User: A histidine in a loop stands out in this site on a Brassicaceae ribosomal protein L14e domain-containing protein. The binder is a nanobody, and both chains are numbered sequentially.

Target: MGFKRYVEIGRVALVNYGEDHGKLVVIVDVVDQNRALVDAPDMERIQMNFKRLSLTDIVIDINRVPKKKALIEAMEKAGECCVM

Starting nanobody: EVQLVESGGGLVQPGGSLRLSCTTSTSLSRLNLMGWYRQAPGKQRELVASILSNGITEYADSMKGRFTISRDNARNTVFLEMNNLTTEDTAVYYCNARRSSLSRPSVDYWGQGTQVTVSS

Backbone model:
């Protein structure tokens, strides 16, 4: 992971506000210029404004809009090799 | 296993101030969020303030700018400065930490709580 952080499929982000604040989520799609589709093992997949997210250096290897099981498997693999 | 130890609670007169401290058994850099919640008798536990690892803070609307959360990473300690206290602030205050990982659901840790009593 390089110096730059940008919105992309597989980017891991931290939720800034609300009941999910402090949770890590993965960007699984870019909905529009203001919103991403995000998902994580302990939440339902939901659209979220980019302003509510803080990007991390971590990008996991997934296809766009993966099935939940595939996402969880990819996150588990990334968790074994990366420390957040 | 993260252990959280609160201190600084006590009895204070209305209009007074208190500073709560919460020391963690692990580096604050390993925690995504530290926060303070409170629970008054007969009420549900409610958020008071939280601070993310990146420094972003959130406060409950009812605090009206009277409370400030901060942290000292070198001492693994999070603070809650409470000013202009009223009897309605009487509650047990709990330190909370949230750790999230890529492969598992987030985990919340809670301290034992510290009593704050505002009484004349």
């Amino acid at each position: 992971m390089g110096f730059k952080r940008y919105v992309e499929i597989g980017r891991v982000a931290l939720v800034n506000y609300g009941e999910d604040h402090g949770k890590l989520v993965v960007i699984v799609d870019v909905v529009d210029q203001n919103r991403a589709l995000v998902d994580a093992p302990d939440m339902e997949r939901i659209q979220m404004n980019f302003k509510r997210l803080s990007l991390t250096d971590i990008v996991i290897d997934i296809n766009r809009v993966p099935k939940k099981k595939a996402l969880i498997e990819a996150m588990e693999k990334a968790g074994e090799c990366c420390v957040m | 296993e993260v252990q959280l130890v609160e201190s600084g609670g006590g009895l204070v007169q209305p209009g007074g101030s208190l500073r709560l401290s919460c020391t963690t058994s692990t580096s604050l850099s390993r925690l995504n969020l530290m926060g303070w919640y409170r629970q008054a008798p007969g009420k549900q536990r409610e958020l008071v303030a939280s601070i993310l690892s990146n420094g972003i803070t959130e406060y409950a609307d009812s605090m009206k700018g009277r409370f400030t959360i901060s942290r000292d990473n070198a001492r693994n300690t999070v603070f809650l400065e409470m000013n202009n206290l009223t009897t309605e602030d009487t509650a047990v205050y709990y330190c909370n930490a949230r750790r999230s990982s890529l492969s598992r659901p987030s985990v919340d840790y809670w301290g034992q709580g510290t009593q704050v009593t505002v009484s004349s």

Where does the nanobody sit?

Model: It covers that histidine, target His21, and its loop, while CDR3 reaches across neighbouring strands to a helix. All structures and outcomes here are model predictions, so experiments could show otherwise. Each variant edits the parent, the best nanobody so far.

User: Is Ile56 to Leu with Arg98 to His predicted to improve binding?

Model: No, it makes binding far worse. The variant cannot be placed reliably. In the parent, Ile56 in CDR2 rests against target Asn16 and Tyr17, while Arg98 in CDR3 hydrogen-bonds to the backbone of target Glu19 and His21. Histidine may be too short for those bonds, but either edit could be responsible.

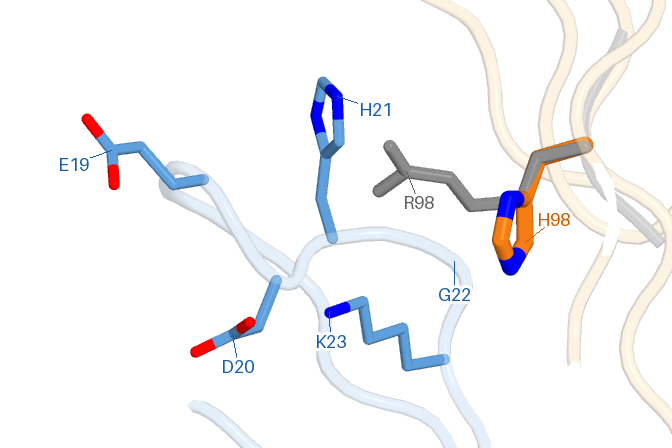
Arg98 to His laid onto the parent's pose near target Glu19 to Lys23, with the old side chain gray, the new orange and target residues blue. These views use one predicted model apiece and draw its polar contacts as dashes; a bond that most other predictions lack is treated as absent in the text.

User: Up, down or flat: where does Leu102 to Trp send predicted binding?

Model: Down. This CDR3 leucine sits in a hydrophobic patch formed by target Val12, Ile58, Ala78 and Gly79. Tryptophan picks up target Leu24 and Met75 but loses Ala78, suggesting that the large ring fits the patch less comfortably.

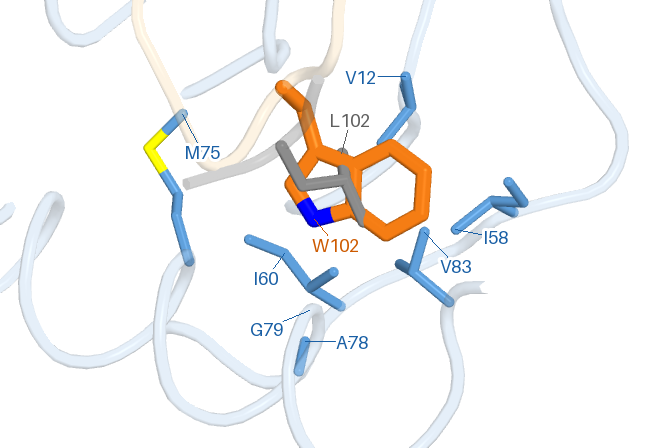
Leu102 to Trp among target Val12, Ile58, Met75, Ala78 and Gly79.

User: Would Leu52 to Phe be expected to bind less well than the parent?

Model: Yes, far less well. Leu52 in CDR2 lies against target Leu14 and Asn16, and with phenylalanine no dependable pose emerges. The ring probably needs more room than this spot offers.

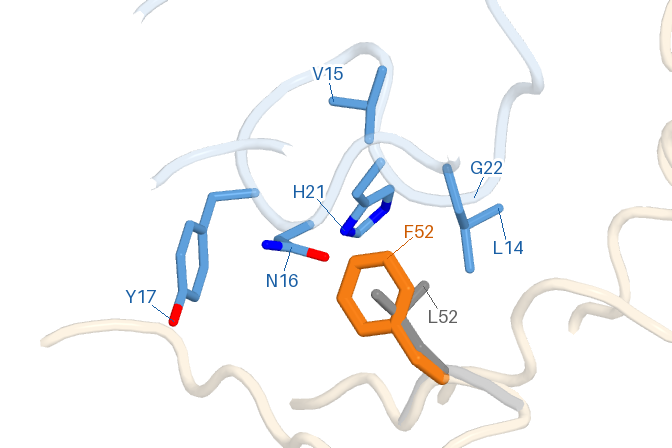
Leu52 to Phe laid onto the parent's pose near target Leu14, Asn16 and His21.

User: Does Ser100 to Arg with Ser103 to Gln improve modelled binding?

Model: No, it makes it much worse. In the parent's CDR3, Ser100 nestles against target Lys23 and bonds to the Leu24 backbone, while Ser103 touches target Glu76. The variant's position is uncertain. Arginine could be crowded or repelled beside the lysine, though the edits cannot be separated.

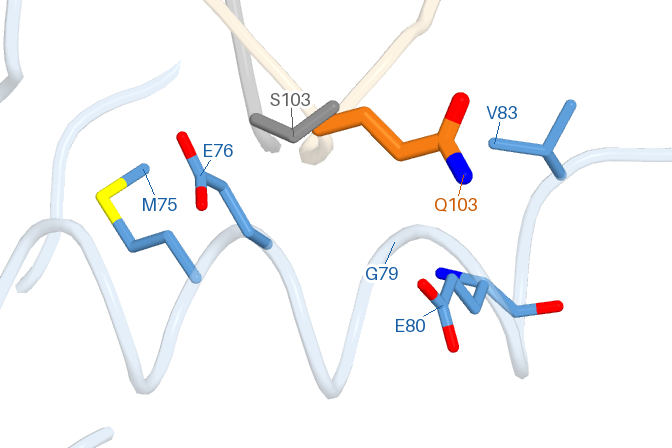
Ser103 to Gln near target Met75, Glu76 and Gly79.

User: Is predicted binding up, down or flat with Leu33 to Ile?

Model: Down. Leu33 in CDR1 leans on target His21 and Gly22, and the isoleucine variant has no trustworthy pose. The side chains are the same size, so branching nearer the backbone may spoil the fit.

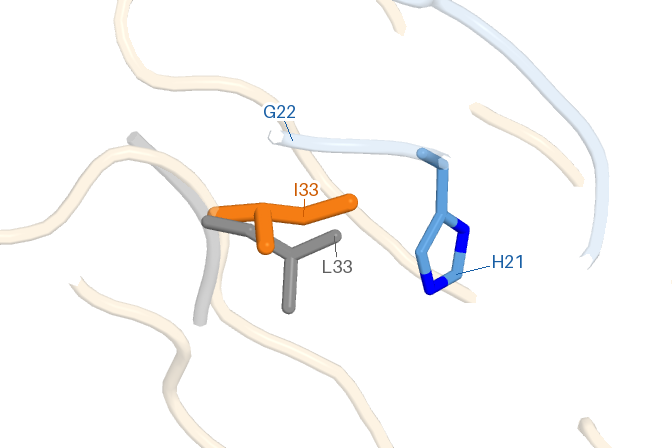
Leu33 to Ile beside target His21 and Gly22.

User: Would Leu52 to Ala be predicted to trail the parent?

Model: Yes, it would bind less well. Alanine touches target His21 but gives up Leu14 and Asn16, and binder Leu33 loses target Gly22. A methyl group seems too little to replace what leucine supplies.

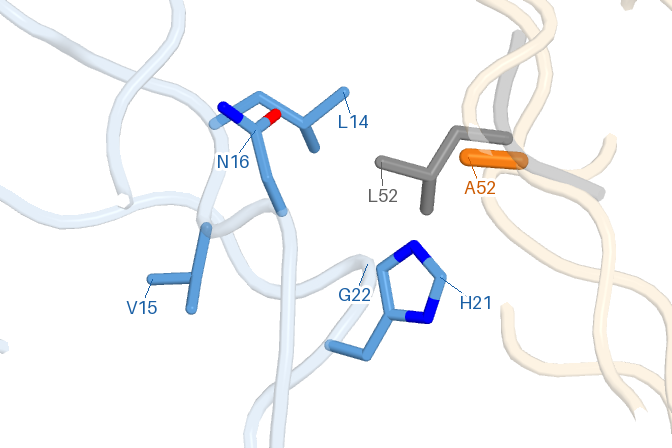
Leu52 to Ala near target Leu14, Asn16 and His21.

User: Does Thr57 to Ser with Ser103 to Arg improve predicted binding?

Model: No, it's roughly neutral. Binder position 57 in CDR2 only grazes target Tyr17 either way. Arg103 trades target Glu76 for Gly79 and Glu80, so a positive charge beside this acidic stretch brings no evident gain in this pairing. The parent stays.

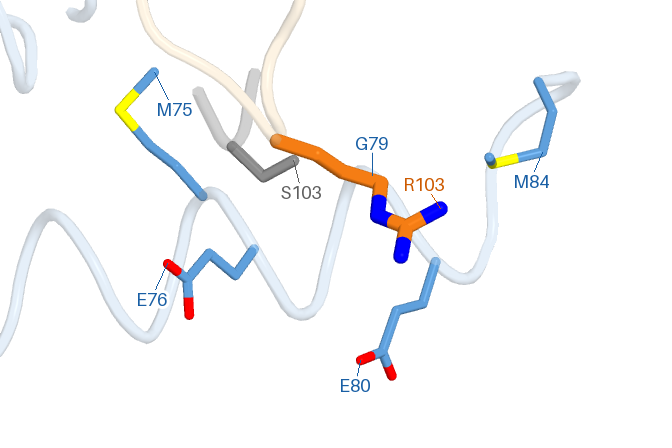
Ser103 to Arg near target Glu76, Gly79 and Glu80.

User: Up, down or flat for computed binding with Leu52 to Asp?

Model: Up, and this variant becomes the parent. Aspartate keeps target Leu14, leaves Asn16 and hydrogen-bonds to His21. Meanwhile binder Leu33 loses target Gly22, binder Ile56 loses target Tyr17, and binder Asn54 loses its bond to target Ser54. The histidine bond, which leucine, alanine and phenylalanine side chains cannot make, plausibly outweighs those losses.

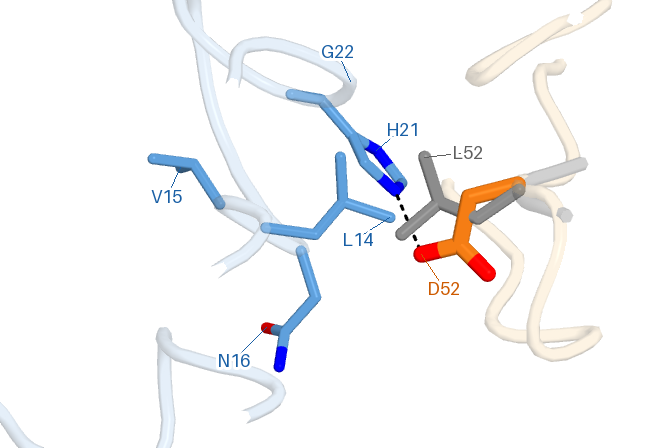
Leu52 to Asp near target Leu14, Asn16 and His21.

User: Would Glu58 to Gln with Ser106 to Thr be expected to bind less well than this parent?

Model: No, it would bind better, so both edits carry forward. Gln58 in CDR2 keeps target Tyr17 and the Gly18 backbone bond but drops the bond to His21. Thr106 in CDR3 still bonds to target Asp42 but leaves Lys23. These contacts don't explain the gain. Removing a negative charge near target Glu19 and Asp20 might help, but neither edit is tested alone.

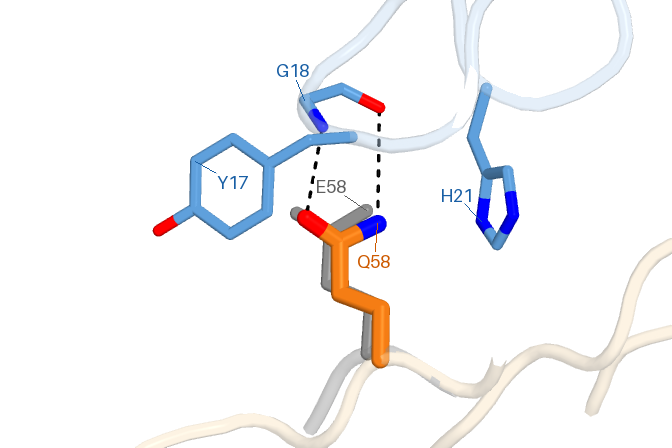
Glu58 to Gln beside target Tyr17, Gly18 and His21.

User: Is Leu102 to Phe predicted to improve binding?

Model: No, it makes binding worse. Phenylalanine keeps target Met75, Ala78 and Gly79 but exchanges Val12 for Ile58, and binder Ser100 loses target Lys23. As with tryptophan, a rigid ring seems to suit the patch less than leucine.

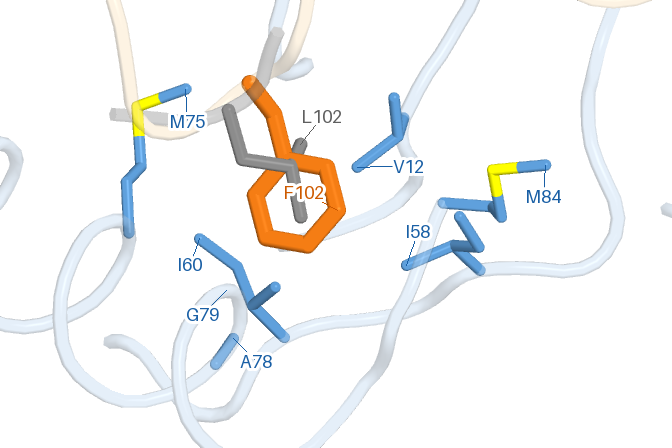
Leu102 to Phe among target Val12, Ile58, Met75 and Ala78.

User: Which way does modelled binding go with Asn54 to Gln plus Pro105 to Asn?

Model: Down. In CDR2, Gln54 bonds to target Ser54, which the asparagine only brushes, and in CDR3, Asn105 touches target Asp42 as proline does. The contacts don't account for the decline. Losing proline's stiffness could matter, but so could the other edit.

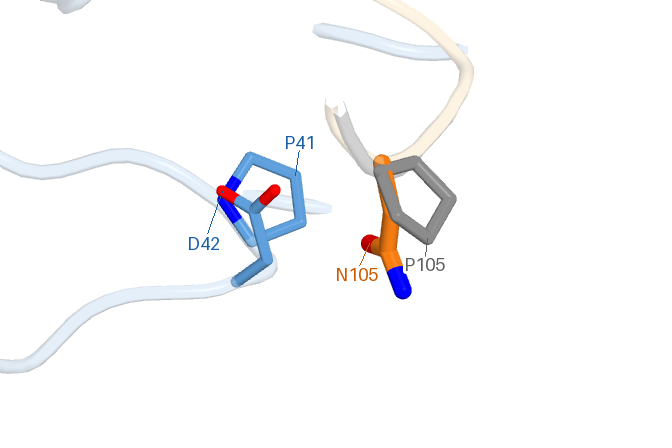
Pro105 to Asn beside target Pro41 and Asp42.

User: Would Arg98 to Lys be predicted to bind less well than the parent?

Model: Yes, less well. Lysine holds no lasting target contact, so the backbone bonds to target Glu19 and His21 vanish. Binder Ser100 and Thr106 also lose hydrogen bonds, to target Leu24 and Asp42 respectively. Charge alone appears insufficient: arginine's forked tip can bridge backbone oxygens and may steady CDR3.

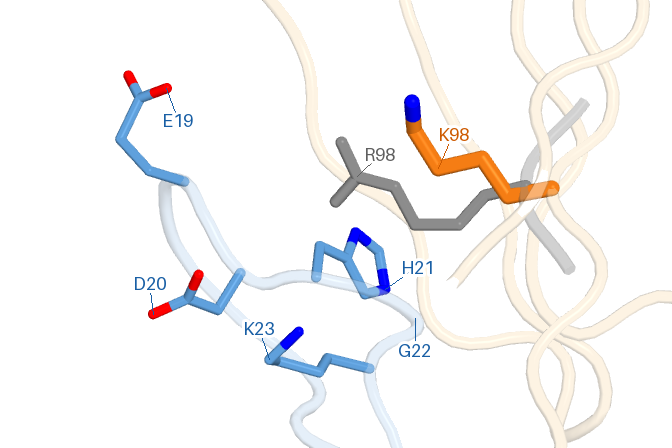
Arg98 to Lys near target Glu19, His21 and Gly22.

User: Does Ser100 to Thr with Ser101 to Ala improve computed binding?

Model: No, it makes it far worse. Thr100 bonds to the backbone of target Gly22 instead of Leu24, while binder position 101 still just skims Leu24. Binder Pro105 loses target Asp42, though binder Gln58 gains target Gly18. The added methyl may shift CDR3, but the alanine could contribute too.

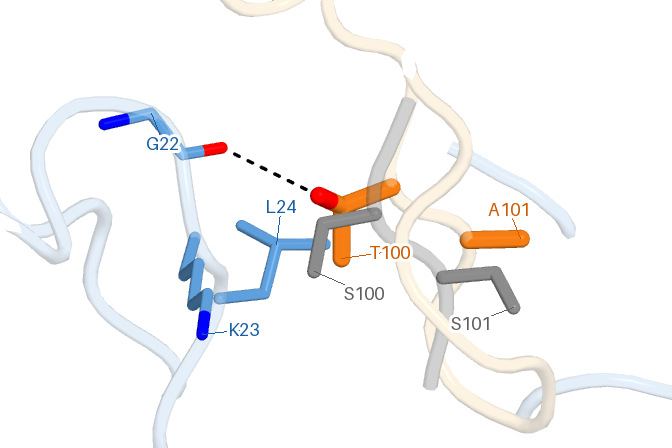
Ser100 to Thr and Ser101 to Ala near target Gly22, Lys23 and Leu24.

User: Up, down or flat for predicted binding with Ser103 to Tyr?

Model: Down. Tyrosine keeps target Glu76 and adds Gly79 on the helix. The contacts leave this result unexplained, and covering more surface is evidently no guarantee of a gain.

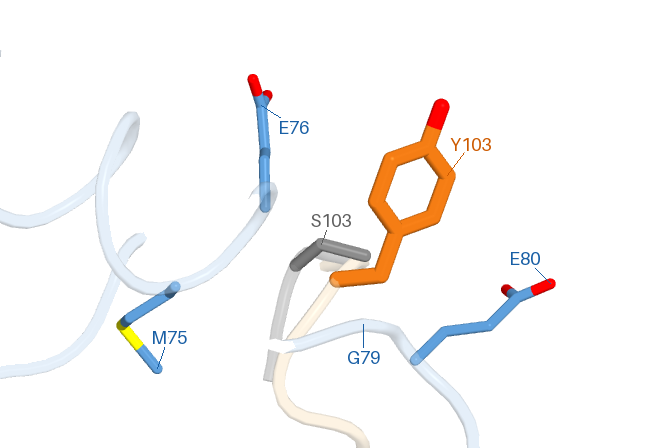
Ser103 to Tyr near target Glu76, Gly79 and Glu80.

User: Would Ser101 to Ala with Pro105 to Tyr be expected to trail the parent?

Model: Yes, it would bind less well. Ala101 stays at the fringe of target Leu24, Tyr105 reaches target Pro41 as well as Asp42, and binder Thr106 gains a bond to target Lys23. Those gains don't explain a decline. Proline may help shape CDR3, though its replacement again comes with another edit.

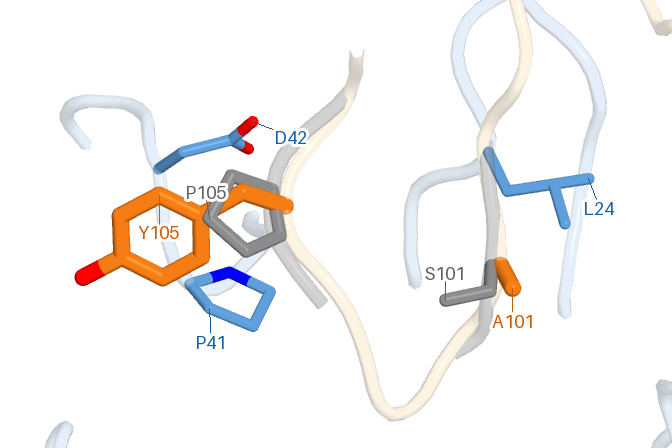
Pro105 to Tyr and Ser101 to Ala near target Leu24, Pro41 and Asp42.

User: Is Asn32 to Thr predicted to improve binding?

Model: Yes, and this variant is the new parent. Threonine in CDR1 keeps target Leu14 and Gly22 and adds a hydrogen bond to the Gly22 backbone. Binder Leu33 regains that glycine, and the backbone of binder Ile56 bonds to target His21. A compact hydroxyl side chain seems to seat the nanobody more snugly on the loop.

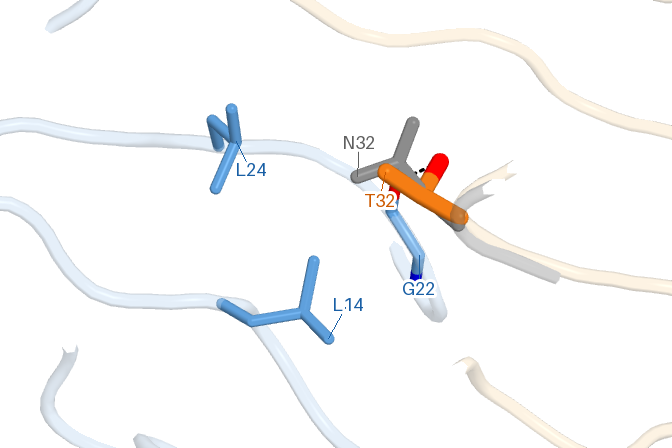
Asn32 to Thr near target Leu14, Gly22 and Leu24.

User: Does modelled binding go up, go down or stay flat with Leu33 to Phe?

Model: Down. Phenylalanine meets target His21 and Gly22 just as leucine does, so the contacts give no reason. Since isoleucine also falls short, leucine's particular shape probably matters.

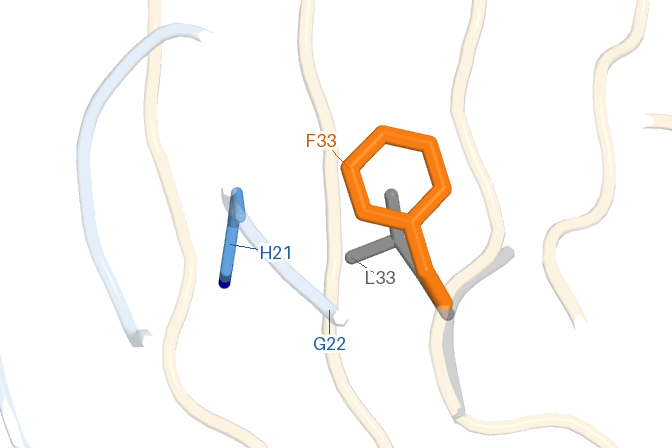
Leu33 to Phe beside target His21 and Gly22.

User: Would Leu102 to Gly be predicted to bind less well than the parent?

Model: Yes, far less well. Leucine here touches target Val12, Ile58, Met75, Ala78 and Gly79, whereas glycine keeps only a glancing contact with Met75. It probably leaves the hydrophobic patch unfilled and may loosen CDR3.

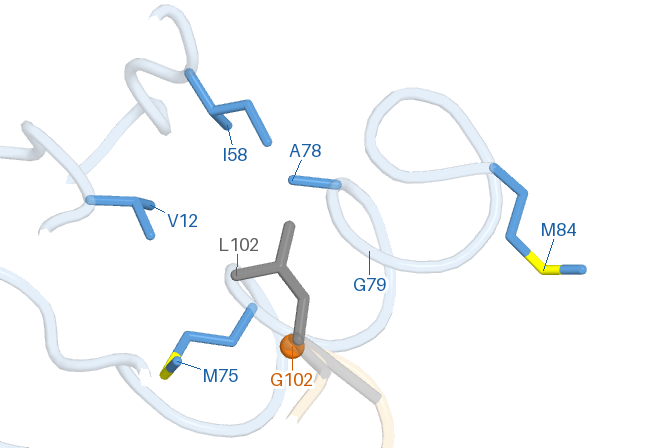
Leu102 to Gly among target Val12, Ile58, Met75, Ala78 and Gly79.

User: Which design is best overall, and what does this target want?

Model: The best carries Asn32 to Thr, Leu52 to Asp, Glu58 to Gln and Ser106 to Thr. It is predicted to bind far better than the start, with a confidently modelled interface.

Final nanobody: EVQLVESGGGLVQPGGSLRLSCTTSTSLSRLTLMGWYRQAPGKQRELVASIDSNGITQYADSMKGRFTISRDNARNTVFLEMNNLTTEDTAVYYCNARRSSLSRPTVDYWGQGTQVTVSS

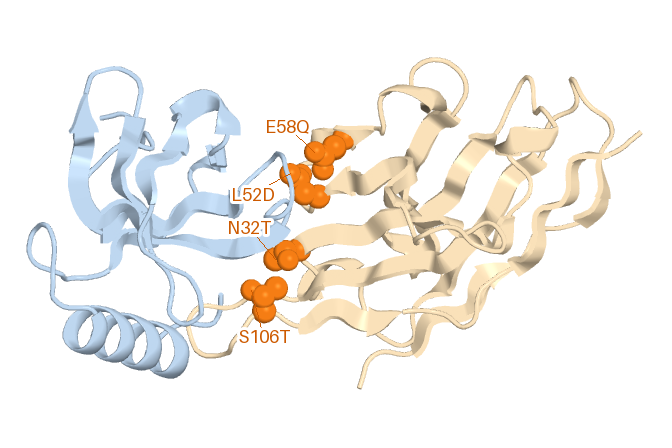
The whole final complex, with the target pale blue, the nanobody pale orange and the changed side chains as orange spheres.

The predictions favor surrounding target His21 with hydrogen bonds. In the final design these come from binder Ser50, Asp52, the Ile56 backbone and Gln58, whose bond reappears. They also favor binder Arg98 and Thr32 bonding to that loop's backbone, with Leu33 resting against it.

Further along CDR3, they favor a medium-sized aliphatic side chain, Leu102, in the patch between target Val12, Ile58 and the helix. Small Ser100 at the target Leu24 backbone, and Pro105 and Thr106 at target Asp42, complete the interface, though the evidence for these comes from paired edits.

They argue against aromatic rings at binder positions 33, 52, 102 and 103, against isoleucine at 33 or lysine at 98, and against shrinking 52 to alanine or 102 to glycine.